# Minibinder edits at a helical face of Avd

The target was Avd, a diversity-generating retroelement protein from a Candidatus Saccharibacteria bacterium; the sequence used may represent one domain. The site was largely helical, with nonpolar target residues, including valines, leucine and methionine, lying among glutamines, glutamates and a lysine.

Target sequence: MATTSSAKTASDELLIHTKMVDFLAWLFPILNTFPKNQRMVMCQQISNSALDCLRLIVSARNARSPSKRSSLLFELNVELEVLRKLLSVAHTIGFLNAKRTENGMKQLLELGKMCGGWIKRYDQA

The 65-residue starting binder met this site with two helices.

Starting binder: MFFSFSDFLSRRRRRREERRFKNILREFVRVVRKAARNGDPSDTEEVEKVLLELIEAYKAWRRAR

This is the structural model for those sequences.
């Protein structure tokens, strides 16, 4: 079972999950501040993408093979990029101020680094 | 009815522009996902093209409200 090869690996899996939950807890109240008339469309896309990221983290932790885990983590990287682009759009159209955008990008970058670290540890023999 | 014909046309225009924005946003997500998966330079150009279309669709929607 690849997820239990060391205590550090198990700690990293817990850390990325915790950080993703922290990101969601930061994100969802902010989505409620978007302009009422346009909120529904953007919030739906952003929240769906963010919840998909959490689902992918949980699925990768429970993956039964290194091949399946790598595939799920690759998809997590894809969804993190989608989420970064959606936050950029929200900023460009004025829904998200510069400070909140920077904070969101920093958190997503950190999650991406954790995902990359997770992939790298299992790609090594 | 409390709404004039002008109000009806205005609300119809707003719903049309909202639908257009929603459709382009969905396309944007699709092309970003494709670019992230494939890493092809032509996909990056497609993302930028759809982004510009999305911004213009938002401006049209904002003006219609």
């Amino acid at each position: 079972m690849a997820t239990t090869s060391s205590a550090k690996t198990a700690s990293d899996e817990l850390l990325i999950h915790t950080k993703m939950v922290d990101f969601l807890a930061w994100l969802f109240p902010i989505l409620n501040t978007f302009p009422k008339n346009q909120r529904m469309v953007m919030c739906q896309q952003i929240s769906n993408s963010a919840l998909d990221c959490l689902r992918l983290i949980v699925s990768a932790r429970n993956a039964r093979s290194p091949s399946k885990r790598s595939s799920l983590l690759f998809e997590l990287n894809v969804e993190l990029e989608v989420l970064r682009k959606l936050l950029s759009v929200a900023h460009t159209i004025g829904f998200l101020n510069a400070k909140r955008t920077e904070n969101g990008m920093k958190q997503l970058l950190e999650l991406g680094k954790m995902c990359g670290g997770w992939i790298k540890r299992y790609d090594q023999a | 009815m409390f709404f004039s014909f002008s109000d009806f046309l205005s609300r119809r225009r707003r719903r049309r522009e909202e639908r257009r924005f929603k459709n382009i946003l969905r396309e944007f997500v699709r092309v970003v996902r494709k670019a992230a998966r494939n890493g092809d330079p032509s996909d990056t150009e497609e993302v930028e093209k759809v982004l510009l279309e999305l911004i213009e669709a938002y401006k049209a929607w904002r003006r219609a409200r």

A script chose the edits, and each mutant was built from and compared with the best design so far, the incumbent. All structures and outcomes were computed, and none was confirmed by experiment.

## The nonpolar face and its borders

V29→I with Y58→F left the binder's predicted hold on the target tighter than at the start. On helix 1, the longer I29 kept valine's contacts with target V82 and L86 and also reached Q45. On helix 2, F58 still lay against target I93 and F95 and, without the hydroxyl, also met Q38. Fuller packing probably helped, although neither edit was isolated. This mutant became the incumbent.

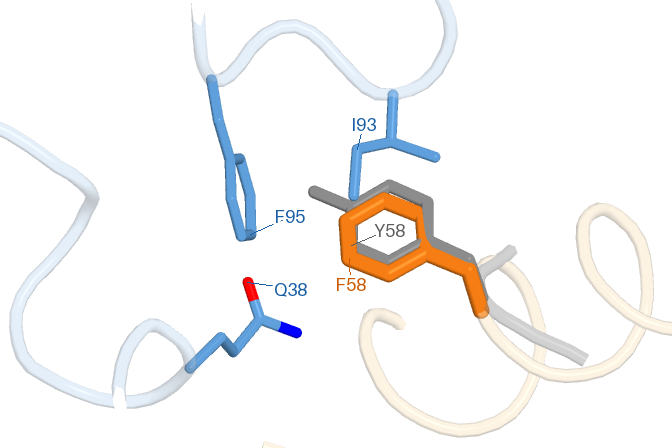
Y58→F beside target Q38, I93 and F95, with the old side chain gray, the new one orange and target residues blue. Only one of the repeated predictions is pictured each time, with dashes for its possible hydrogen bonds; the text counts only contacts that most of the models share.

For F28→Y with K59→F, the computed verdict was worse binding. Y28 rested on target K85 and V89 as phenylalanine had, and position 59 made no lasting contact in either form. Elsewhere, binder L25 lost target V41 while binder R65 gained target N37. The edited positions offered no clear explanation, and the incumbent stayed.

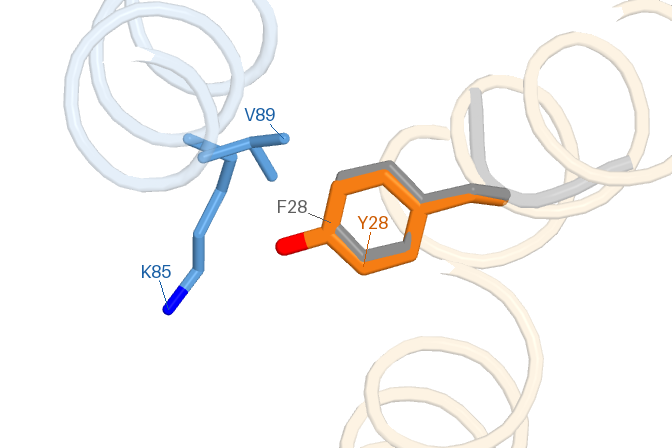
F28→Y beside target K85 and V89.

Introducing R33→K and F58→Y gave looser predicted binding. Lysine preserved arginine's salt bridge to target E79 and its packing on V78 and V82. Tyrosine kept target I93 and F95 but lost Q38, a possible contributor to the decline. Neither edit was kept.

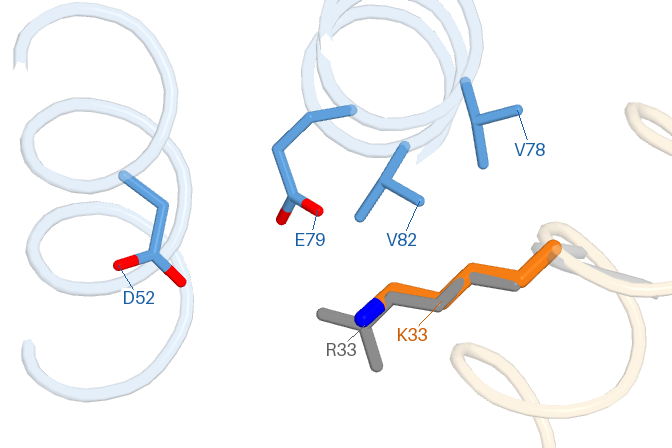
R33→K near target D52, V78, E79 and V82.

Carrying F58→H and R65→M, the binder was predicted to bind about as well as the incumbent. The smaller, polar H58 retained target I93, lost F95 and hydrogen-bonded to Q38. At the binder's C-terminus, M65 lay against target N37 and Q38, where arginine had only grazed Q38. Gains and losses may have balanced, and the incumbent remained.

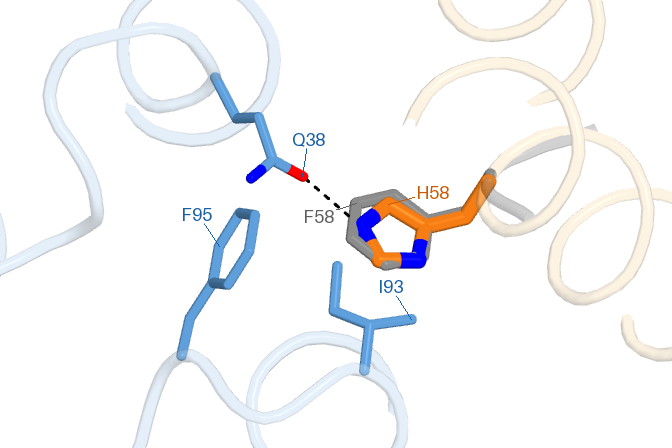
F58→H beside target Q38, I93 and F95.

## Around target V78 and E81

V32→E with L51→M greatly weakened modelled binding. V32 had nestled among target E81, V82 and K85. Glutamate formed a salt bridge with K85 but brought its negative charge close to E81. M51 made fuller contact with target V89, and binder F28 gained target L86. Repulsion and the cost of burying a charge plausibly outweighed these additions, and the mutant was discarded.

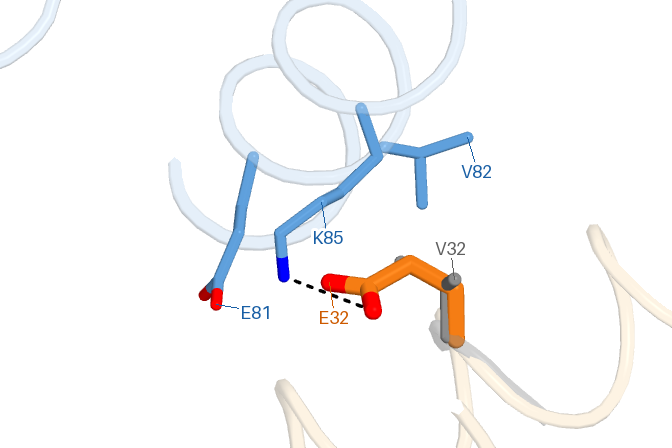
V32→E among target E81, V82 and K85.

R33→W, L54→W, W61→Q and R65→T left the predicted hold far looser, with no dependable placement of the binder. Tryptophan could not reproduce R33's salt bridge to target E79, and was much bulkier than the L54 that had touched target V89. Glutamine removed the ring lying on target Q38, which R65 had only brushed. The loss could not be assigned to one edit, and none was kept.

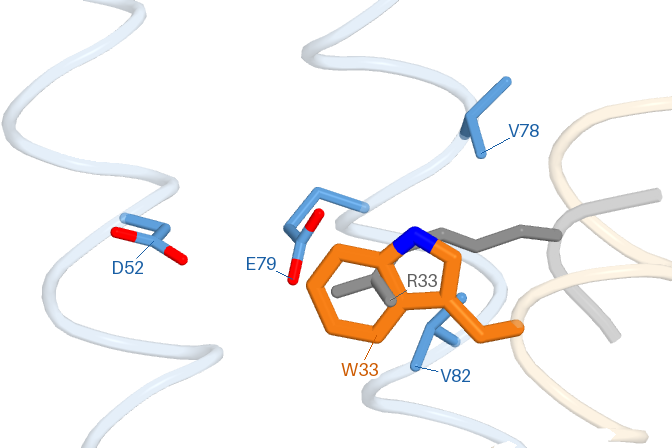
R33→W near target D52, V78, E79 and V82.

For A36→H with R37→N, the computed verdict was much worse binding. H36 kept alanine's contacts with target V78 and E81 and added N77. The short, neutral asparagine touched target F74 but lost arginine's salt bridge to E75 and its contact with V78. The missing charge pair, or crowding by histidine, may explain the drop. The incumbent stayed.

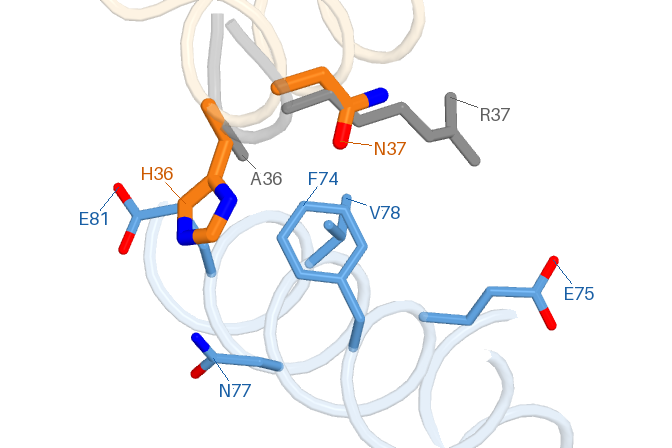
A36→H and R37→N near target F74, E75, N77, V78 and E81.

Introducing K22→V, A36→H, I55→G and R65→L also gave far looser predicted binding, and the binder's position became uncertain. Valine shortened the side chain that had touched target V41, and histidine again added bulk beside target V78 and E81. Glycine, a poor helix former, removed the side chain that had met target T92. R65 had contributed little contact. The causes could not be separated, and all these edits were dropped.

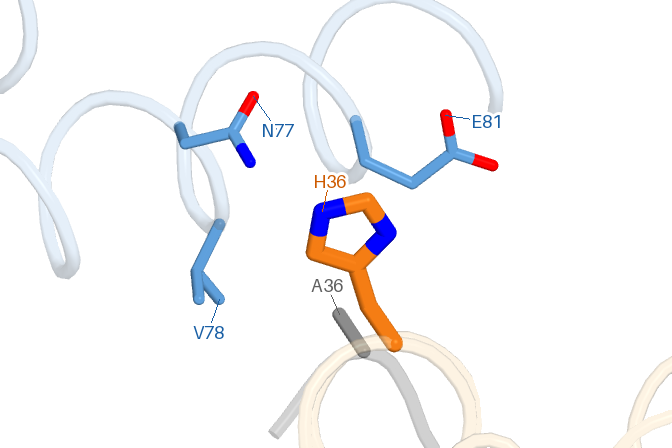
A36→H near target N77, V78 and E81.

## Along helix 1, from target V41 to V89

Carrying F21→M, K22→E, R62→Q and R65→K, the binder was predicted to bind far worse than the incumbent. F21 had covered target V41 and M42, whereas the flexible methionine only skimmed V41. E22 still touched V41 despite its reversed charge. Q62 remained marginal at target Q38, and K65 made no persistent contact. Loss of the aromatic cover was the most visible candidate cause, and the incumbent remained.

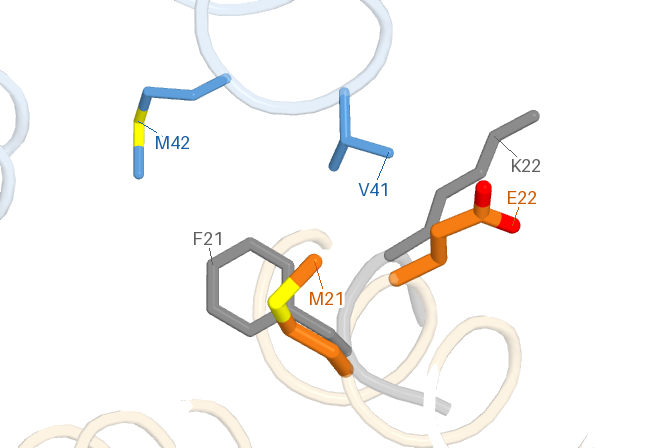
F21→M and K22→E beside target V41 and M42.

L25→N, R26→T, I29→T and V32→I sharply weakened modelled binding and yielded no reliable complex. L25 had rested on target V41, M42 and Q45, and I29 on Q45, V82 and L86, so polar replacements probably suited these largely nonpolar patches poorly. R26 had scarcely reached Q45, while isoleucine added bulk facing target V82. The mutant was set aside.

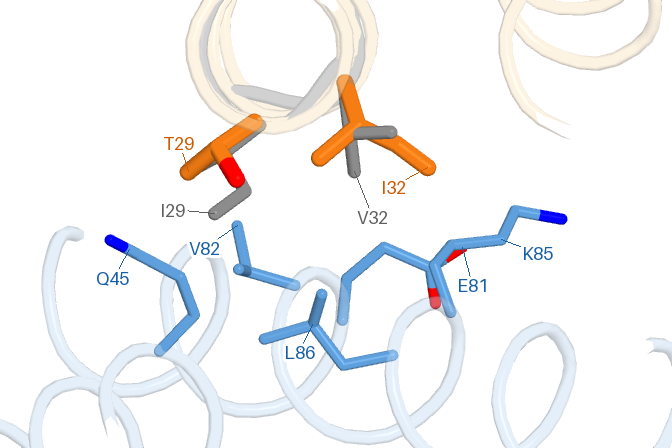
V32→I and I29→T, overlaid on the earlier design's pose, near target Q45, E81, V82, K85 and L86.

E18→L, K22→D, L25→A and F58→W left the predicted hold much looser. Alanine lost leucine's contacts with target V41, M42 and Q45, probably leaving a gap. D22 still touched V41, but L18 lost glutamate's faint contact with it. The larger W58 kept target I93 and F95 while losing Q38. None of these edits was retained.

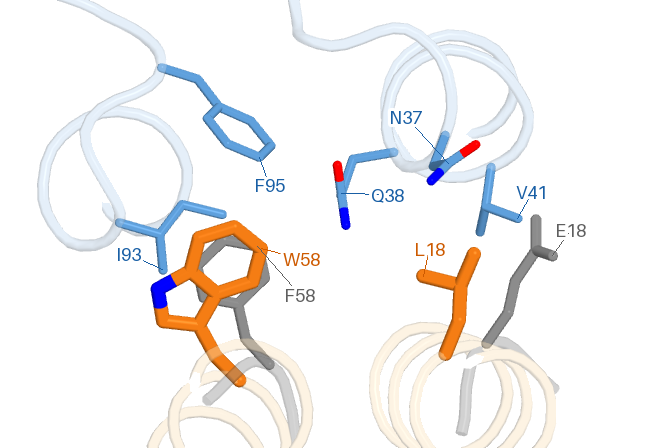
F58→W and E18→L near target N37, Q38, V41, I93 and F95.

For E18→Q, F28→A, V32→S and L54→Q, the computed verdict was far worse binding, with no trustworthy arrangement of the two chains. E18 had been peripheral, but F28 and L54 had both covered target V89, and V32 had sat against target V82. Smaller or polar replacements probably removed too much nonpolar surface from the middle of the interface. The incumbent stayed.

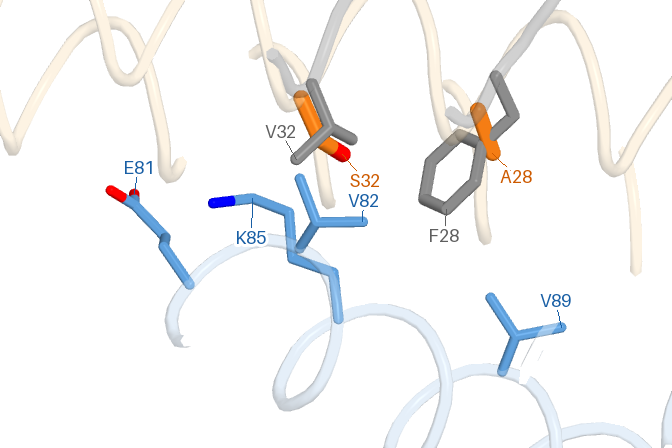
V32→S and F28→A near target E81, V82, K85 and V89.

Introducing F28→I and R33→A gave much looser predicted binding and shifted the binder on the target. Isoleucine, though hydrophobic, did not maintain the ring's contacts with target K85 and V89. Alanine lost the salt bridge to target E79 and hardly reached V78 and V82. Binder L25 also lost target V41. Both edited positions appeared to need more reach, and the mutant was discarded.

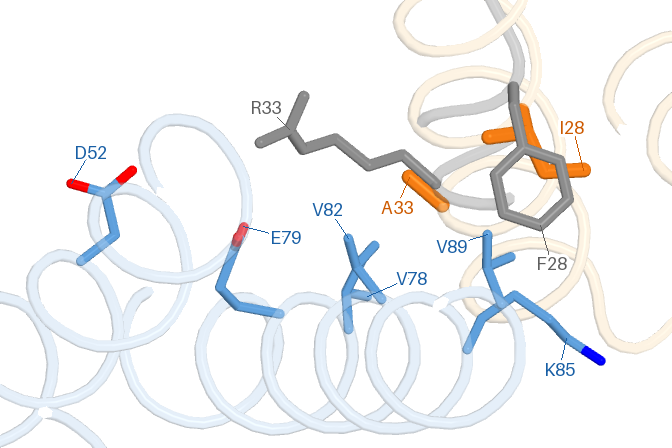
R33→A and F28→I near target D52, V78, E79, V82, K85 and V89.

## Target V89 and T92 and their surroundings

Carrying V32→Y and I55→Y, the binder was predicted to bind far worse, and its placement was unresolved. Compact branched side chains had fitted against target E81, V82 and K85 at position 32 and against T92 at position 55. Either site may have lacked room for a tyrosine ring. Neither edit was kept.

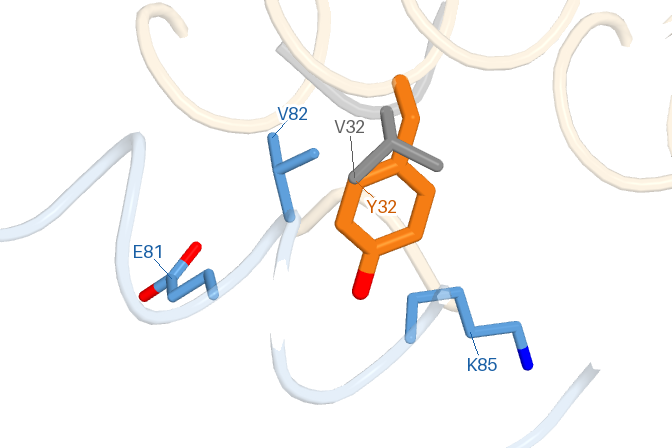
V32→Y among target E81, V82 and K85.

F21→Y, K22→R, I55→E and R62→Y weakened modelled binding. Y21 kept target V41 but lost M42, while R22 preserved lysine's contact with V41. E55 still touched target T92 but put a charge where a hydrocarbon had been. Y62 improved on arginine's slight contact with target Q38, apparently too little to compensate. The incumbent remained.

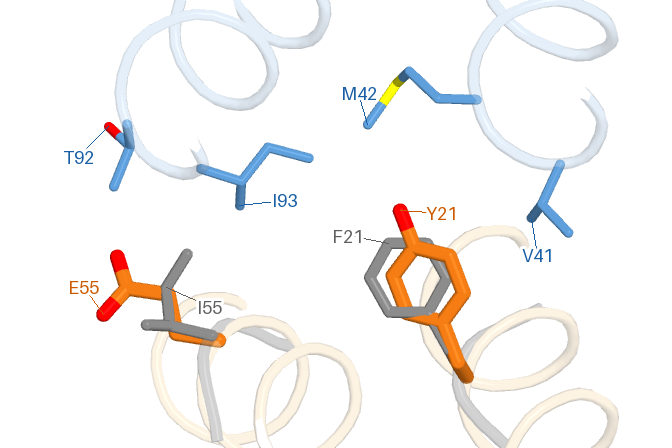
F21→Y and I55→E near target V41, M42, T92 and I93.

F28→Y, R33→K, L51→F and R65→L left the predicted hold tighter than the incumbent's. Y28 kept target K85 and V89, and K33 kept V78, V82 and the E79 salt bridge. F51 settled onto target V89 and T92, where leucine had only grazed V89, and L65 made fuller contact with target Q38. Since Y28 and K33 had each appeared in a poorer mutant, the added packing was the likelier source of the gain, though it was not isolated. This mutant became the incumbent.

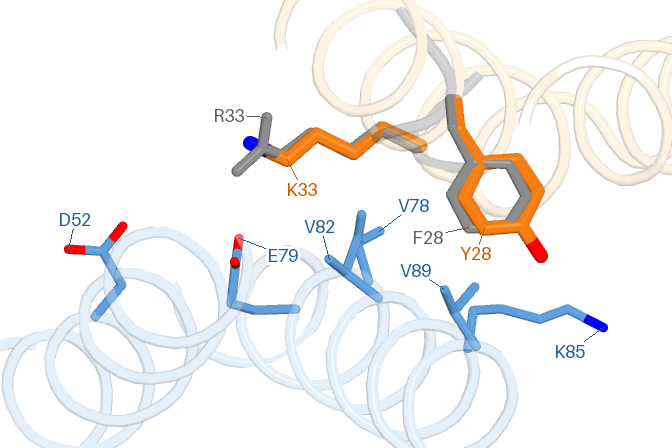
R33→K and F28→Y near target D52, V78, E79, V82, K85 and V89.

## The two ends of the site

For A36→V, E45→P, F58→Y and W61→F, the computed verdict was roughly steady binding. V36 kept target V78 and E81, F61 kept target Q38, and binder position 45 remained without a stable contact. Y58 retained target I93 and F95 and this time hydrogen-bonded to Q38. Binder S42 gained hydrogen bonds to target E81 and K85, while binder V32 lost E81. These changes brought no clear net benefit, so the incumbent stayed.

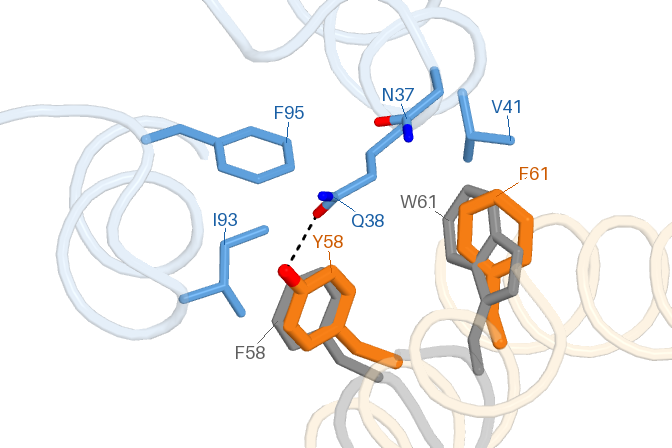
F58→Y and W61→F near target N37, Q38, V41, I93 and F95.

Introducing R26→H and F58→A gave far looser predicted binding. Position 26 remained marginal at target Q45. Alanine lost the ring's packing on target Q38, I93 and F95, and only brushed V89 and I93. Binder L25 also lost target V41 and M42, and binder Y28 lost V89, suggesting that the ring had helped seat the neighboring helix too. The mutant was dropped.

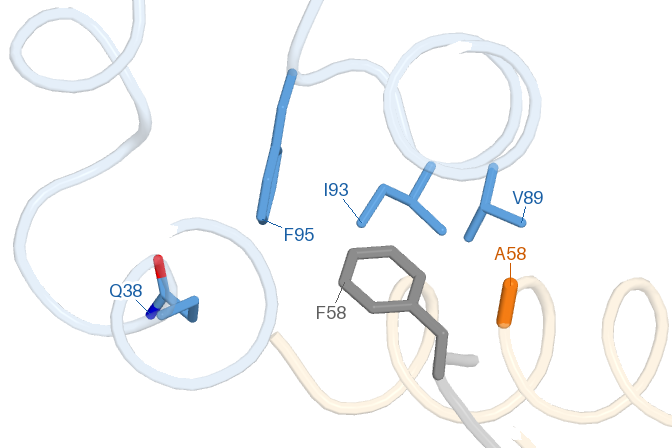
F58→A near target Q38, V89, I93 and F95.

Carrying F21→L, A36→K, R37→M and I55→T, the binder was predicted to bind far worse, and no convincing complex emerged. Leucine removed the ring over target V41 and M42, and lysine put a long, charged chain against target V78 and E81. Methionine could not form the salt bridge to target E75, and threonine offered less nonpolar surface to T92. Any of these may have contributed, and the incumbent stayed.

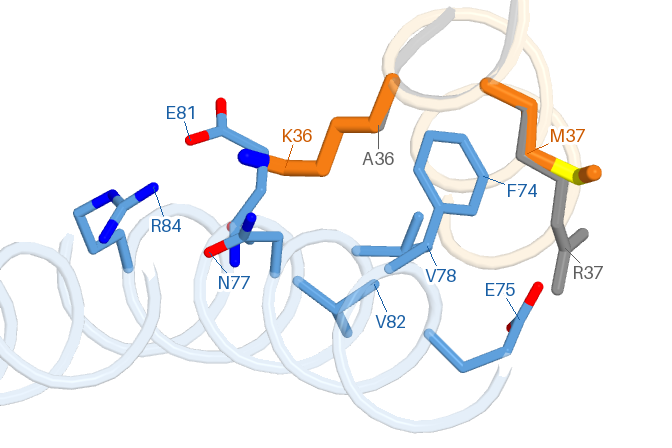
A36→K and R37→M, overlaid on the earlier design's pose, near target F74, E75, N77, V78, E81, V82 and R84.

## The interface as a whole

The best design carried F28→Y, V29→I, R33→K, L51→F, Y58→F and R65→L. It was predicted to bind far better than the start, with a confidently modelled interface.

Final binder: MFFSFSDFLSRRRRRREERRFKNILREYIRVVKKAARNGDPSDTEEVEKVFLELIEAFKAWRRAL

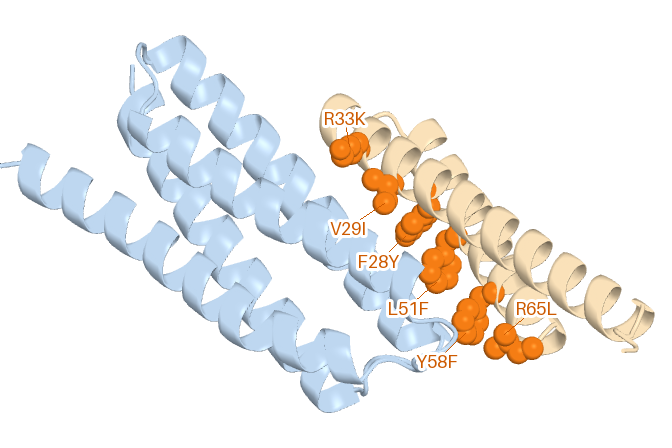
The final complex, with the target pale blue, the binder pale orange and side chains that differ from the start as orange spheres.

Because edits came in groups, the preferences at single positions were inferences. On binder helix 1, the predictions favored F21 and L25 over target V41 and M42, an aromatic ring at 28 over K85 and V89, and I29 against V82 and L86. They also favored compact side chains facing target V78 to K85: valine at 32, and alanine or valine at 36. Long, positive side chains at 33 and 37 paired with target E79 and E75 while also covering V78.

On helix 2, the predictions favored F51, L54 and I55 over target V89 and T92, and a ring at 58 against I93. Phenylalanine was retained there, though histidine and tyrosine were tolerated in some combinations. An aromatic residue at 61 and leucine at 65 suited target Q38.

The predictions argued against shrinking the main nonpolar side chains or replacing the aliphatic ones with polar residues, adding much bulk at 32 or 36, placing a negative charge beside target E81, and giving up the salt bridges to target E75 and E79.